Client: My target is a phage tail protein, or possibly one domain of it: MRRPIKYQIIKLSVTGAGSFPISAETDKAYKKVTGIQFNSTDSNALKDTVFSKFEIDSNEIFPDGFEVKLIQTGLEVTPNERFYKVDERAEGSTVAGSYKDAGNAAAYPYNAYIYLRLENRVDDEKASS

The starting design is a 94-residue minibinder: DDAEEEYSNFKFLLTNYIVVAAQILKNPKKFKAKFIERTMEELEEAIEDFEEEVEENGEFDENDDDGFYASAEEIIKDGYQVLKELKELIKKNQ

In silico complex, binder last:
Amino acid sequence: MRRPIKYQIIKLSVTGAGSFPISAETDKAYKKVTGIQFNSTDSNALKDTVFSKFEIDSNEIFPDGFEVKLIQTGLEVTPNERFYKVDERAEGSTVAGSYKDAGNAAAYPYNAYIYLRLENRVDDEKASS
Amino acid sequence: DDAEEEYSNFKFLLTNYIVVAAQILKNPKKFKAKFIERTMEELEEAIEDFEEEVEENGEFDENDDDGFYASAEEIIKDGYQVLKELKELIKKNQ
């Protein structure tokens, strides 16, 4: 059985309070972005930390000032089930925005991860599996 | 294709469990002992699975590099480091 799902990972090394750009391109081989997941290695960092205008394919997913903790699912949920559901075009679309760290982490640096779930591989219809 | 999708899946799982482990290590009193033990087990399995995938089929990081991204070797190293720390935490609490 085939599973035409790819996970794309955007890693941010957050060195202190301030803005860190999010800039990525979705894999051209997949038609859709179906999920977004966010995690941080420092749970204290999430207090008052926000996205600044998170967009996929120029569509606003999270507005300026959207608290990152609002899309965090409990750690007891398996990783595959922690996705915030979206339905956006992949195929090389732009992922853009900023991560604004509020300065509340227990230690710096820490890592923040934005995971994209990509589905519907472009060439699956050609039976090239 | 299938190898790249499997690579991305194992990398996703490993980085997720590294994050969970890191959060436990920073504030272990927030977490039940069974959750900590389960996390240690899942992390160890995720490291082994990712290592095996990389060894068999190589790396597929073409579109995942955001300028801060480390190689599969660095992710695996981070995994083993937090695994070691979790094991020490579990021993200390016995």

Where do they meet?

Consultant: All structures and binding effects here are computed, not measured in a laboratory. The binder's first helix lies across target strands that carry Y7, I9, N39, Y113 and Y115. Binder F12 sits among target Y7, P79, N80, F83 and Y115, while binder N16 hydrogen-bonds to target Q37, N39 and R82. The binder's acidic N-terminus meets target R2, K6 and R121, and its F31 and F35 rest against target L75.

Client: Taking that design as the current lead, what does the binder mutant S8A + N63Y do?

Consultant: It is strongly disfavored by the calculation. In the lead, S8 in the first helix hydrogen-bonds to the backbone of target Y7, and loop residue N63 to target D27. The mutant cannot be placed reliably on the target. Alanine lacks serine's hydroxyl and tyrosine is much bulkier than asparagine, so either replacement could be responsible.

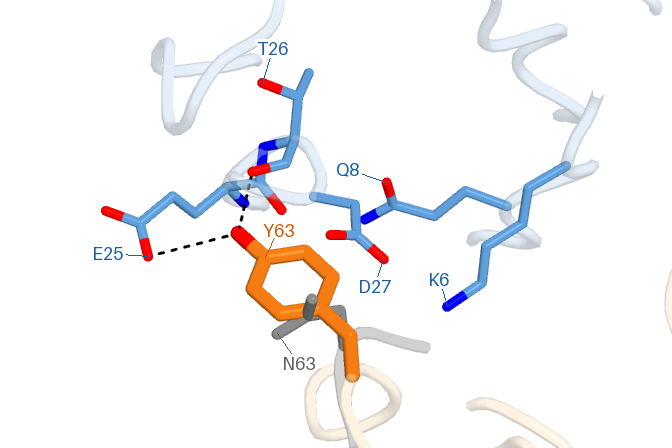
N63Y near target K6, E25 and D27, with the old side chain gray, the new one orange and target residues blue. These views use one predicted model apiece and draw its polar contacts as dashes; the description keeps to bonds found in a majority of the models.

Client: What about K30V?

Consultant: Predicted affinity decreases sharply. K30, in the loop after the first helix, only grazes target S43, yet with valine there is no dependable binding mode. So faint a contact does not explain this; perhaps a beta-branched residue suits the loop poorly.

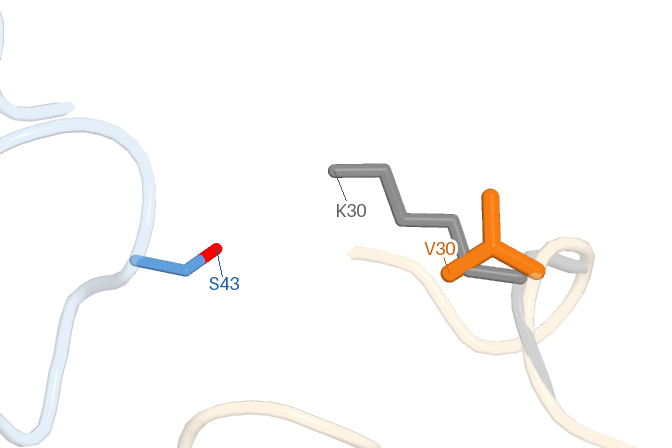
K30V beside target S43, with the mutant laid onto the earlier design's pose.

Client: And E42K + Y69A?

Consultant: The pair is predicted to stabilize the complex and becomes the current lead. Position 42, in the second helix, has no lasting target contact either way, and loop position 69 gives up a marginal one with target K11. Binder F68 gains a backbone hydrogen bond to that lysine, while binder T15 loses its hydrogen bond to target Y115. Removing the ring may let the loop settle, but neither replacement can be credited alone.

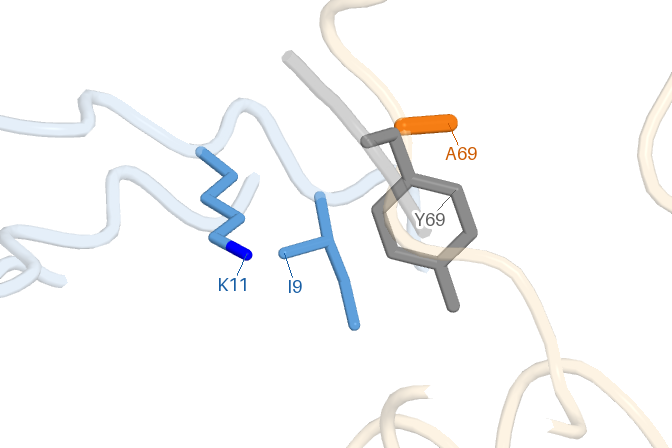
Y69A with target I9 and K11.

Client: How does K11Y on the binder fare?

Consultant: It is predicted to bind far worse. Lysine and tyrosine both lean on target I9 from the first helix, but the surroundings change. Binder F68 loses its backbone bond to target K11, and binder A22 loses touch with target T41. Binder T15 trades packing for a hydrogen bond to target Y115, and binder E62 gains a salt bridge to target K6. The rigid ring may shift how the binder sits, so the lysine stays.

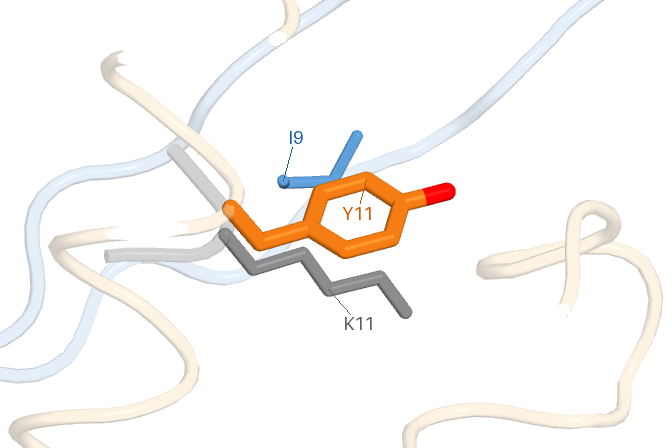
Binder K11Y beside target I9.

Client: What happens with F35Y?

Consultant: That replacement is predicted to be deleterious. From the second helix, F35 nestles against target L75 and E76, whereas tyrosine only skims L75. Other contacts rearrange, with both gains and losses. A plausible reading is that the added hydroxyl is hard to accommodate at this largely nonpolar contact.

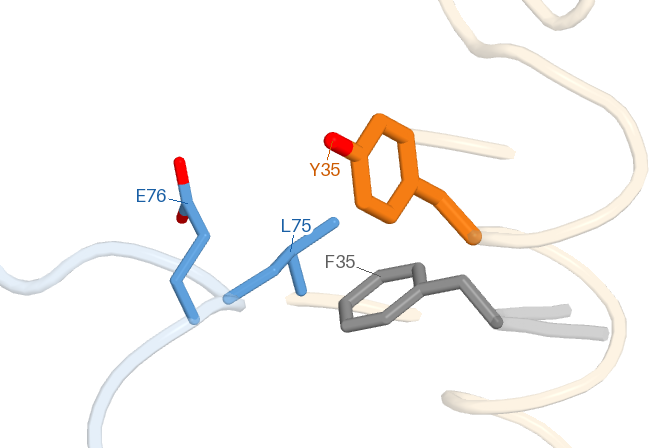
F35Y with target L75 and E76.

Client: And E5D + L13Q, both in the first helix?

Consultant: Predicted affinity decreases. Like E5, D5 hydrogen-bonds to target Y30 and pairs with target R121. It adds a bond to the backbone of target I5 but no longer lies against the Y30 ring. Q13 keeps leucine's contact with target P79 and adds a hydrogen bond to target N80. The extra polar bonds may not repay the loss of nonpolar surface, though the two effects cannot be separated.

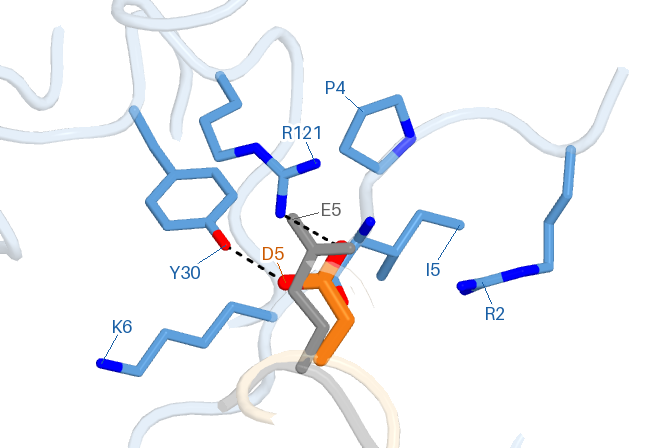
E5D with target P4, I5, Y30 and R121.

Client: What does E62M do?

Consultant: It is predicted to be neutral, and the lead is unchanged. This loop glutamate has no persistent partner, and methionine merely brushes target K6 and D27, apparently too lightly to matter.

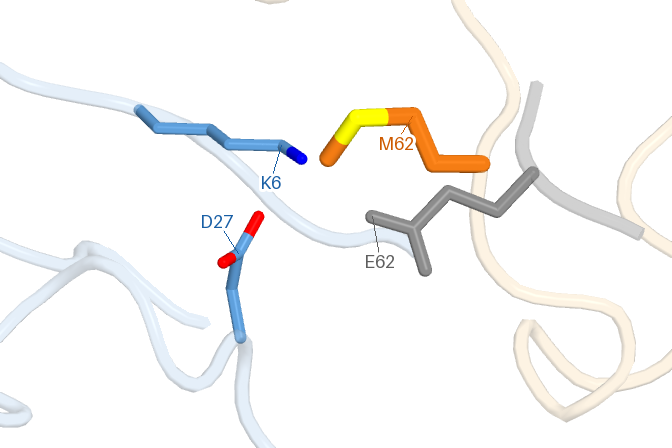
E62M near target K6 and D27.

Client: How about K26L?

Consultant: It is favored by the calculation and carried forward. K26, late in the first helix, forms a salt bridge with target D42. Leucine gives that up but stays against D42 and also reaches target A106, while binder T15 regains its hydrogen bond to target Y115. An exposed salt bridge competes with water, so covering nonpolar surface may be worth more here.

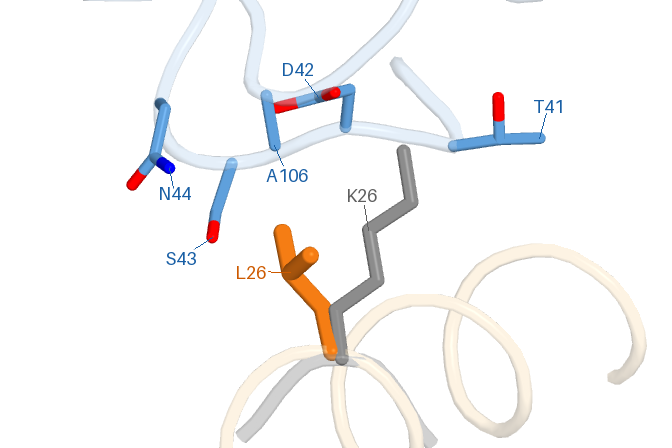
K26L with target D42, S43 and A106.

Client: And D1E?

Consultant: Predicted affinity is essentially unchanged, so D1 stays. Either acid makes only glancing contact with target R121, as might be expected at a flexible chain end.

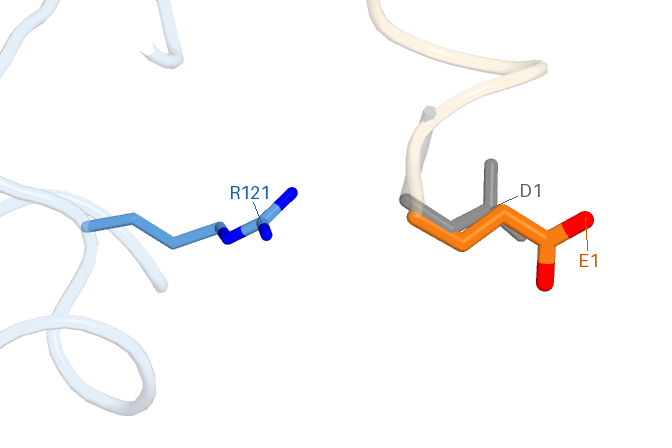
D1E near target R121.

Client: What is the prediction for F68Q?

Consultant: The mutant is predicted to bind better and becomes the current lead. In the preceding lead, this loop phenylalanine only grazes target I9 and K11. Glutamine fits against target I10 and L12, makes a backbone-to-backbone hydrogen bond with K11, and bonds to the backbones of target P21 and S23. Its amide can both donate and accept hydrogen bonds, which probably suits these exposed strand backbones. Binder E62 also pairs with target K6, though it comes near the like-charged target D27.

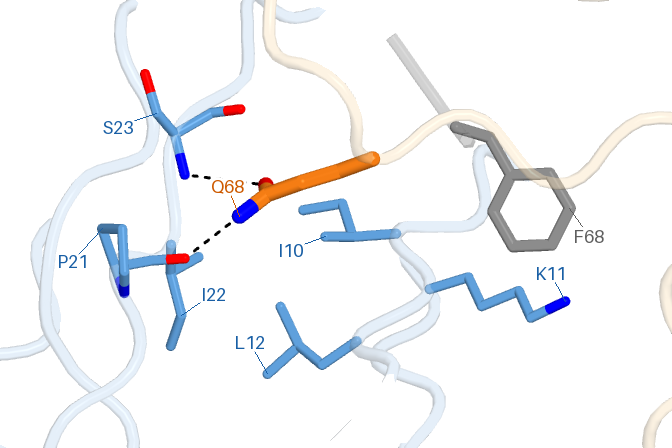
F68Q with target I10, K11, L12, P21 and S23, with the old binder laid onto the new pose.

Client: What about R38E?

Consultant: The calculation is indifferent to it, and it is not kept. Neither side chain engages the target steadily from this spot in the second helix, which may be why a charge reversal is tolerated.

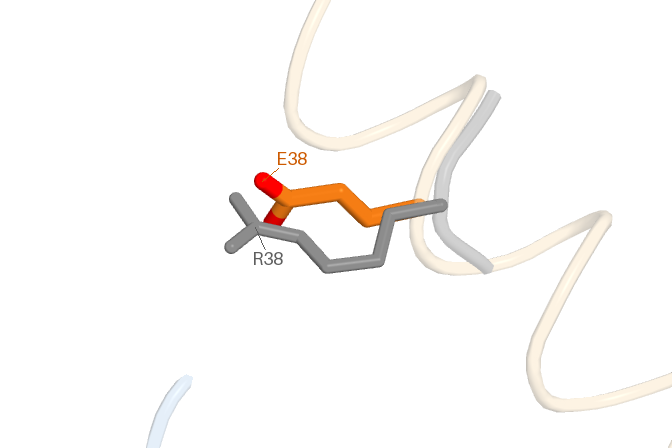
R38E, with no target residue close enough to be drawn.

Client: And E5D + E74F?

Consultant: Together they are predicted to destabilize the complex severely. D5 keeps the hydrogen bond to target Y30 but loses the salt bridge to R121 and the packing against P4, I5 and Y30. In the third helix, F74 abandons glutamate's salt bridge to target K11 and finds no new partner. Binder Q68 also loses its hold on target I10 and K11. Both mutants containing E5D fall behind, which casts suspicion on the shorter acid, but it never appears alone.

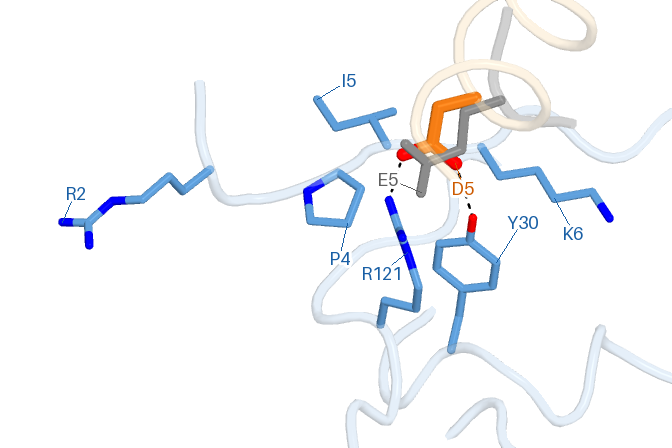
E5D with target R2, P4, I5, Y30 and R121.

Client: How does A70P fare?

Consultant: It is predicted to bind about as well as the lead, which keeps its alanine. Proline preserves this loop position's contact with target K11 and adds target I9. Meanwhile, the salt bridges from binder D2 to target R121 and binder E62 to target K6 disappear. These changes may cancel, or each may count for little.

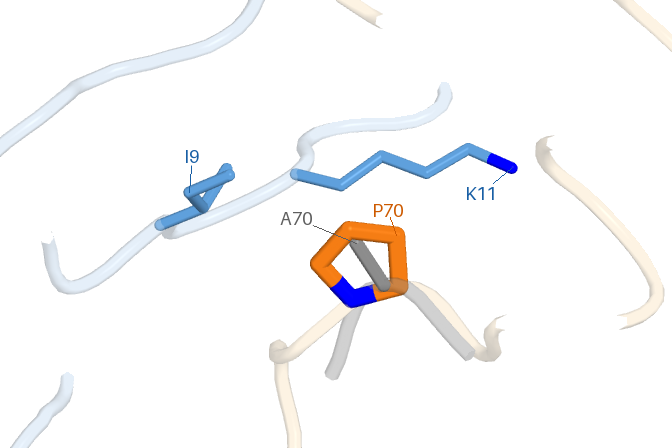
A70P with target I9 and K11.

Client: What does Q68K do?

Consultant: It is disfavored by the calculation. Glutamine's packing and hydrogen bonds along the target strands give way to a faint contact with target K11. Lysine's side chain cannot accept a hydrogen bond, and it brings positive charge near another lysine. Since phenylalanine also does less well, the amide itself appears to matter.

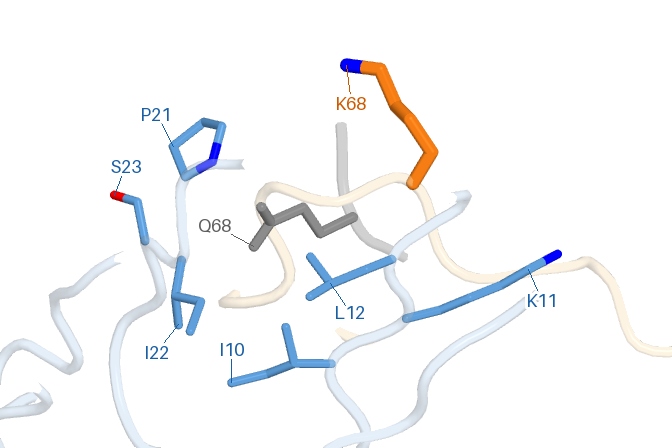
Q68K with target I10, K11, L12, P21 and S23.

Client: And D2E + E74D?

Consultant: The combination is predicted to be neutral and is not adopted. Near the N-terminus, E2 loses aspartate's salt bridge to target R121 and just brushes target R2. D74 loses the bridge to target K11. Neither ion pair seems essential, so losing the one at position 74 probably does not by itself explain the large drop with E5D + E74F.

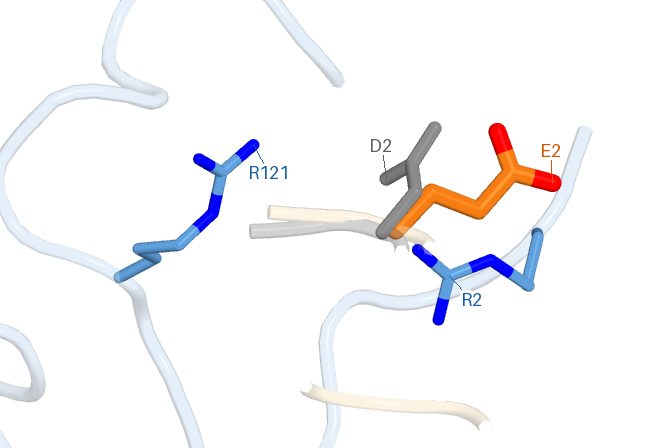
D2E near target R2 and R121.

Client: What about L26H?

Consultant: This mutant is predicted to bind worse. Histidine keeps the contact with target A106 but loses the one with D42. Farther away, binder Q68 loses its bond to target S23 and binder E62 its bridge to target K6. Leucine outperforms both lysine and histidine here, suggesting a preference for an aliphatic side chain that spans D42 and A106.

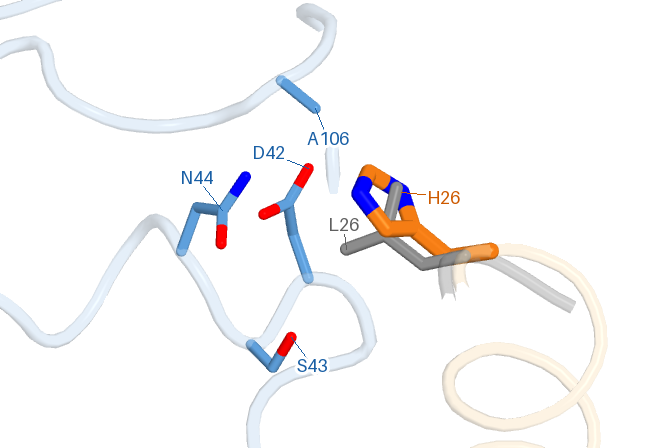
L26H with target D42 and A106.

Client: And V20D?

Consultant: It is predicted to be beneficial and becomes the current lead. V20, midway along the first helix, rests against target L75. Aspartate keeps that contact and adds a salt bridge to target R82, the arginine that binder N16 also engages. Binder V19 gains contact with target T41, while binder T15 loses its hydrogen bond to target Y115. The likely advantage is a complementary charge gained without giving up the packing.

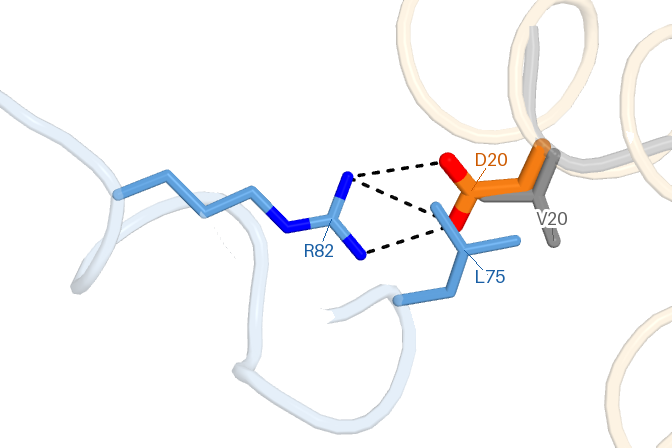
V20D with target L75 and R82.

Client: Which design is best overall?

Consultant: The one carrying V20D + K26L + E42K + F68Q + Y69A. It is predicted to bind far better than the starting design, and its interface is modelled with confidence.

Its sequence is: DDAEEEYSNFKFLLTNYIVDAAQILLNPKKFKAKFIERTMEKLEEAIEDFEEEVEENGEFDENDDDGQAASAEEIIKDGYQVLKELKELIKKNQ

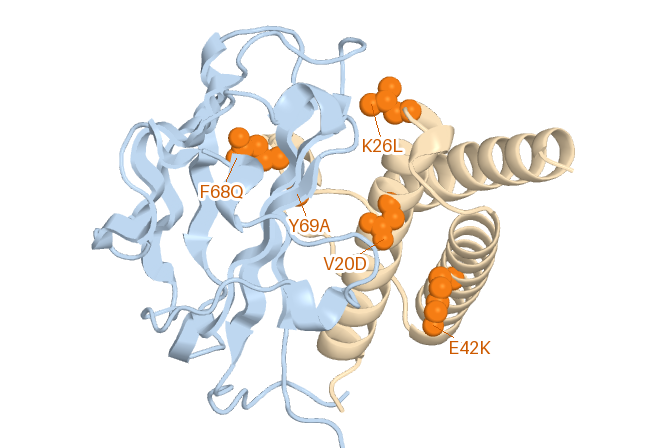
The final complex, with the target pale blue, the binder pale orange and side chains that differ from the start as orange spheres.

Client: So what does this target want from a binder?

Consultant: The predictions favor a helix laid across the target's strands, with aromatic F12 among target Y7, P79 and F83, and the N16 amide bonded to target Q37, N39 and R82. Those two positions are never varied, so their importance is inferred from contacts. Direct comparisons favor aspartate at binder position 20 for target R82, leucine at 26 for target D42 and A106, phenylalanine at 35 for target L75, and glutamine at 68 for the backbone around target K11, P21 and S23.

They argue against tyrosine at binder positions 11 and 35, valine at 30, histidine at 26 and lysine at 68. Binder E5, S8, L13 and N63 are safest left alone, as is an acid at 74, although that evidence comes from paired replacements. Binder positions 1, 2, 38, 62 and 70 tolerate the changes tried. Overall, the calculation favors polar contacts backed by close packing and appears to give little weight to salt bridges at the rim.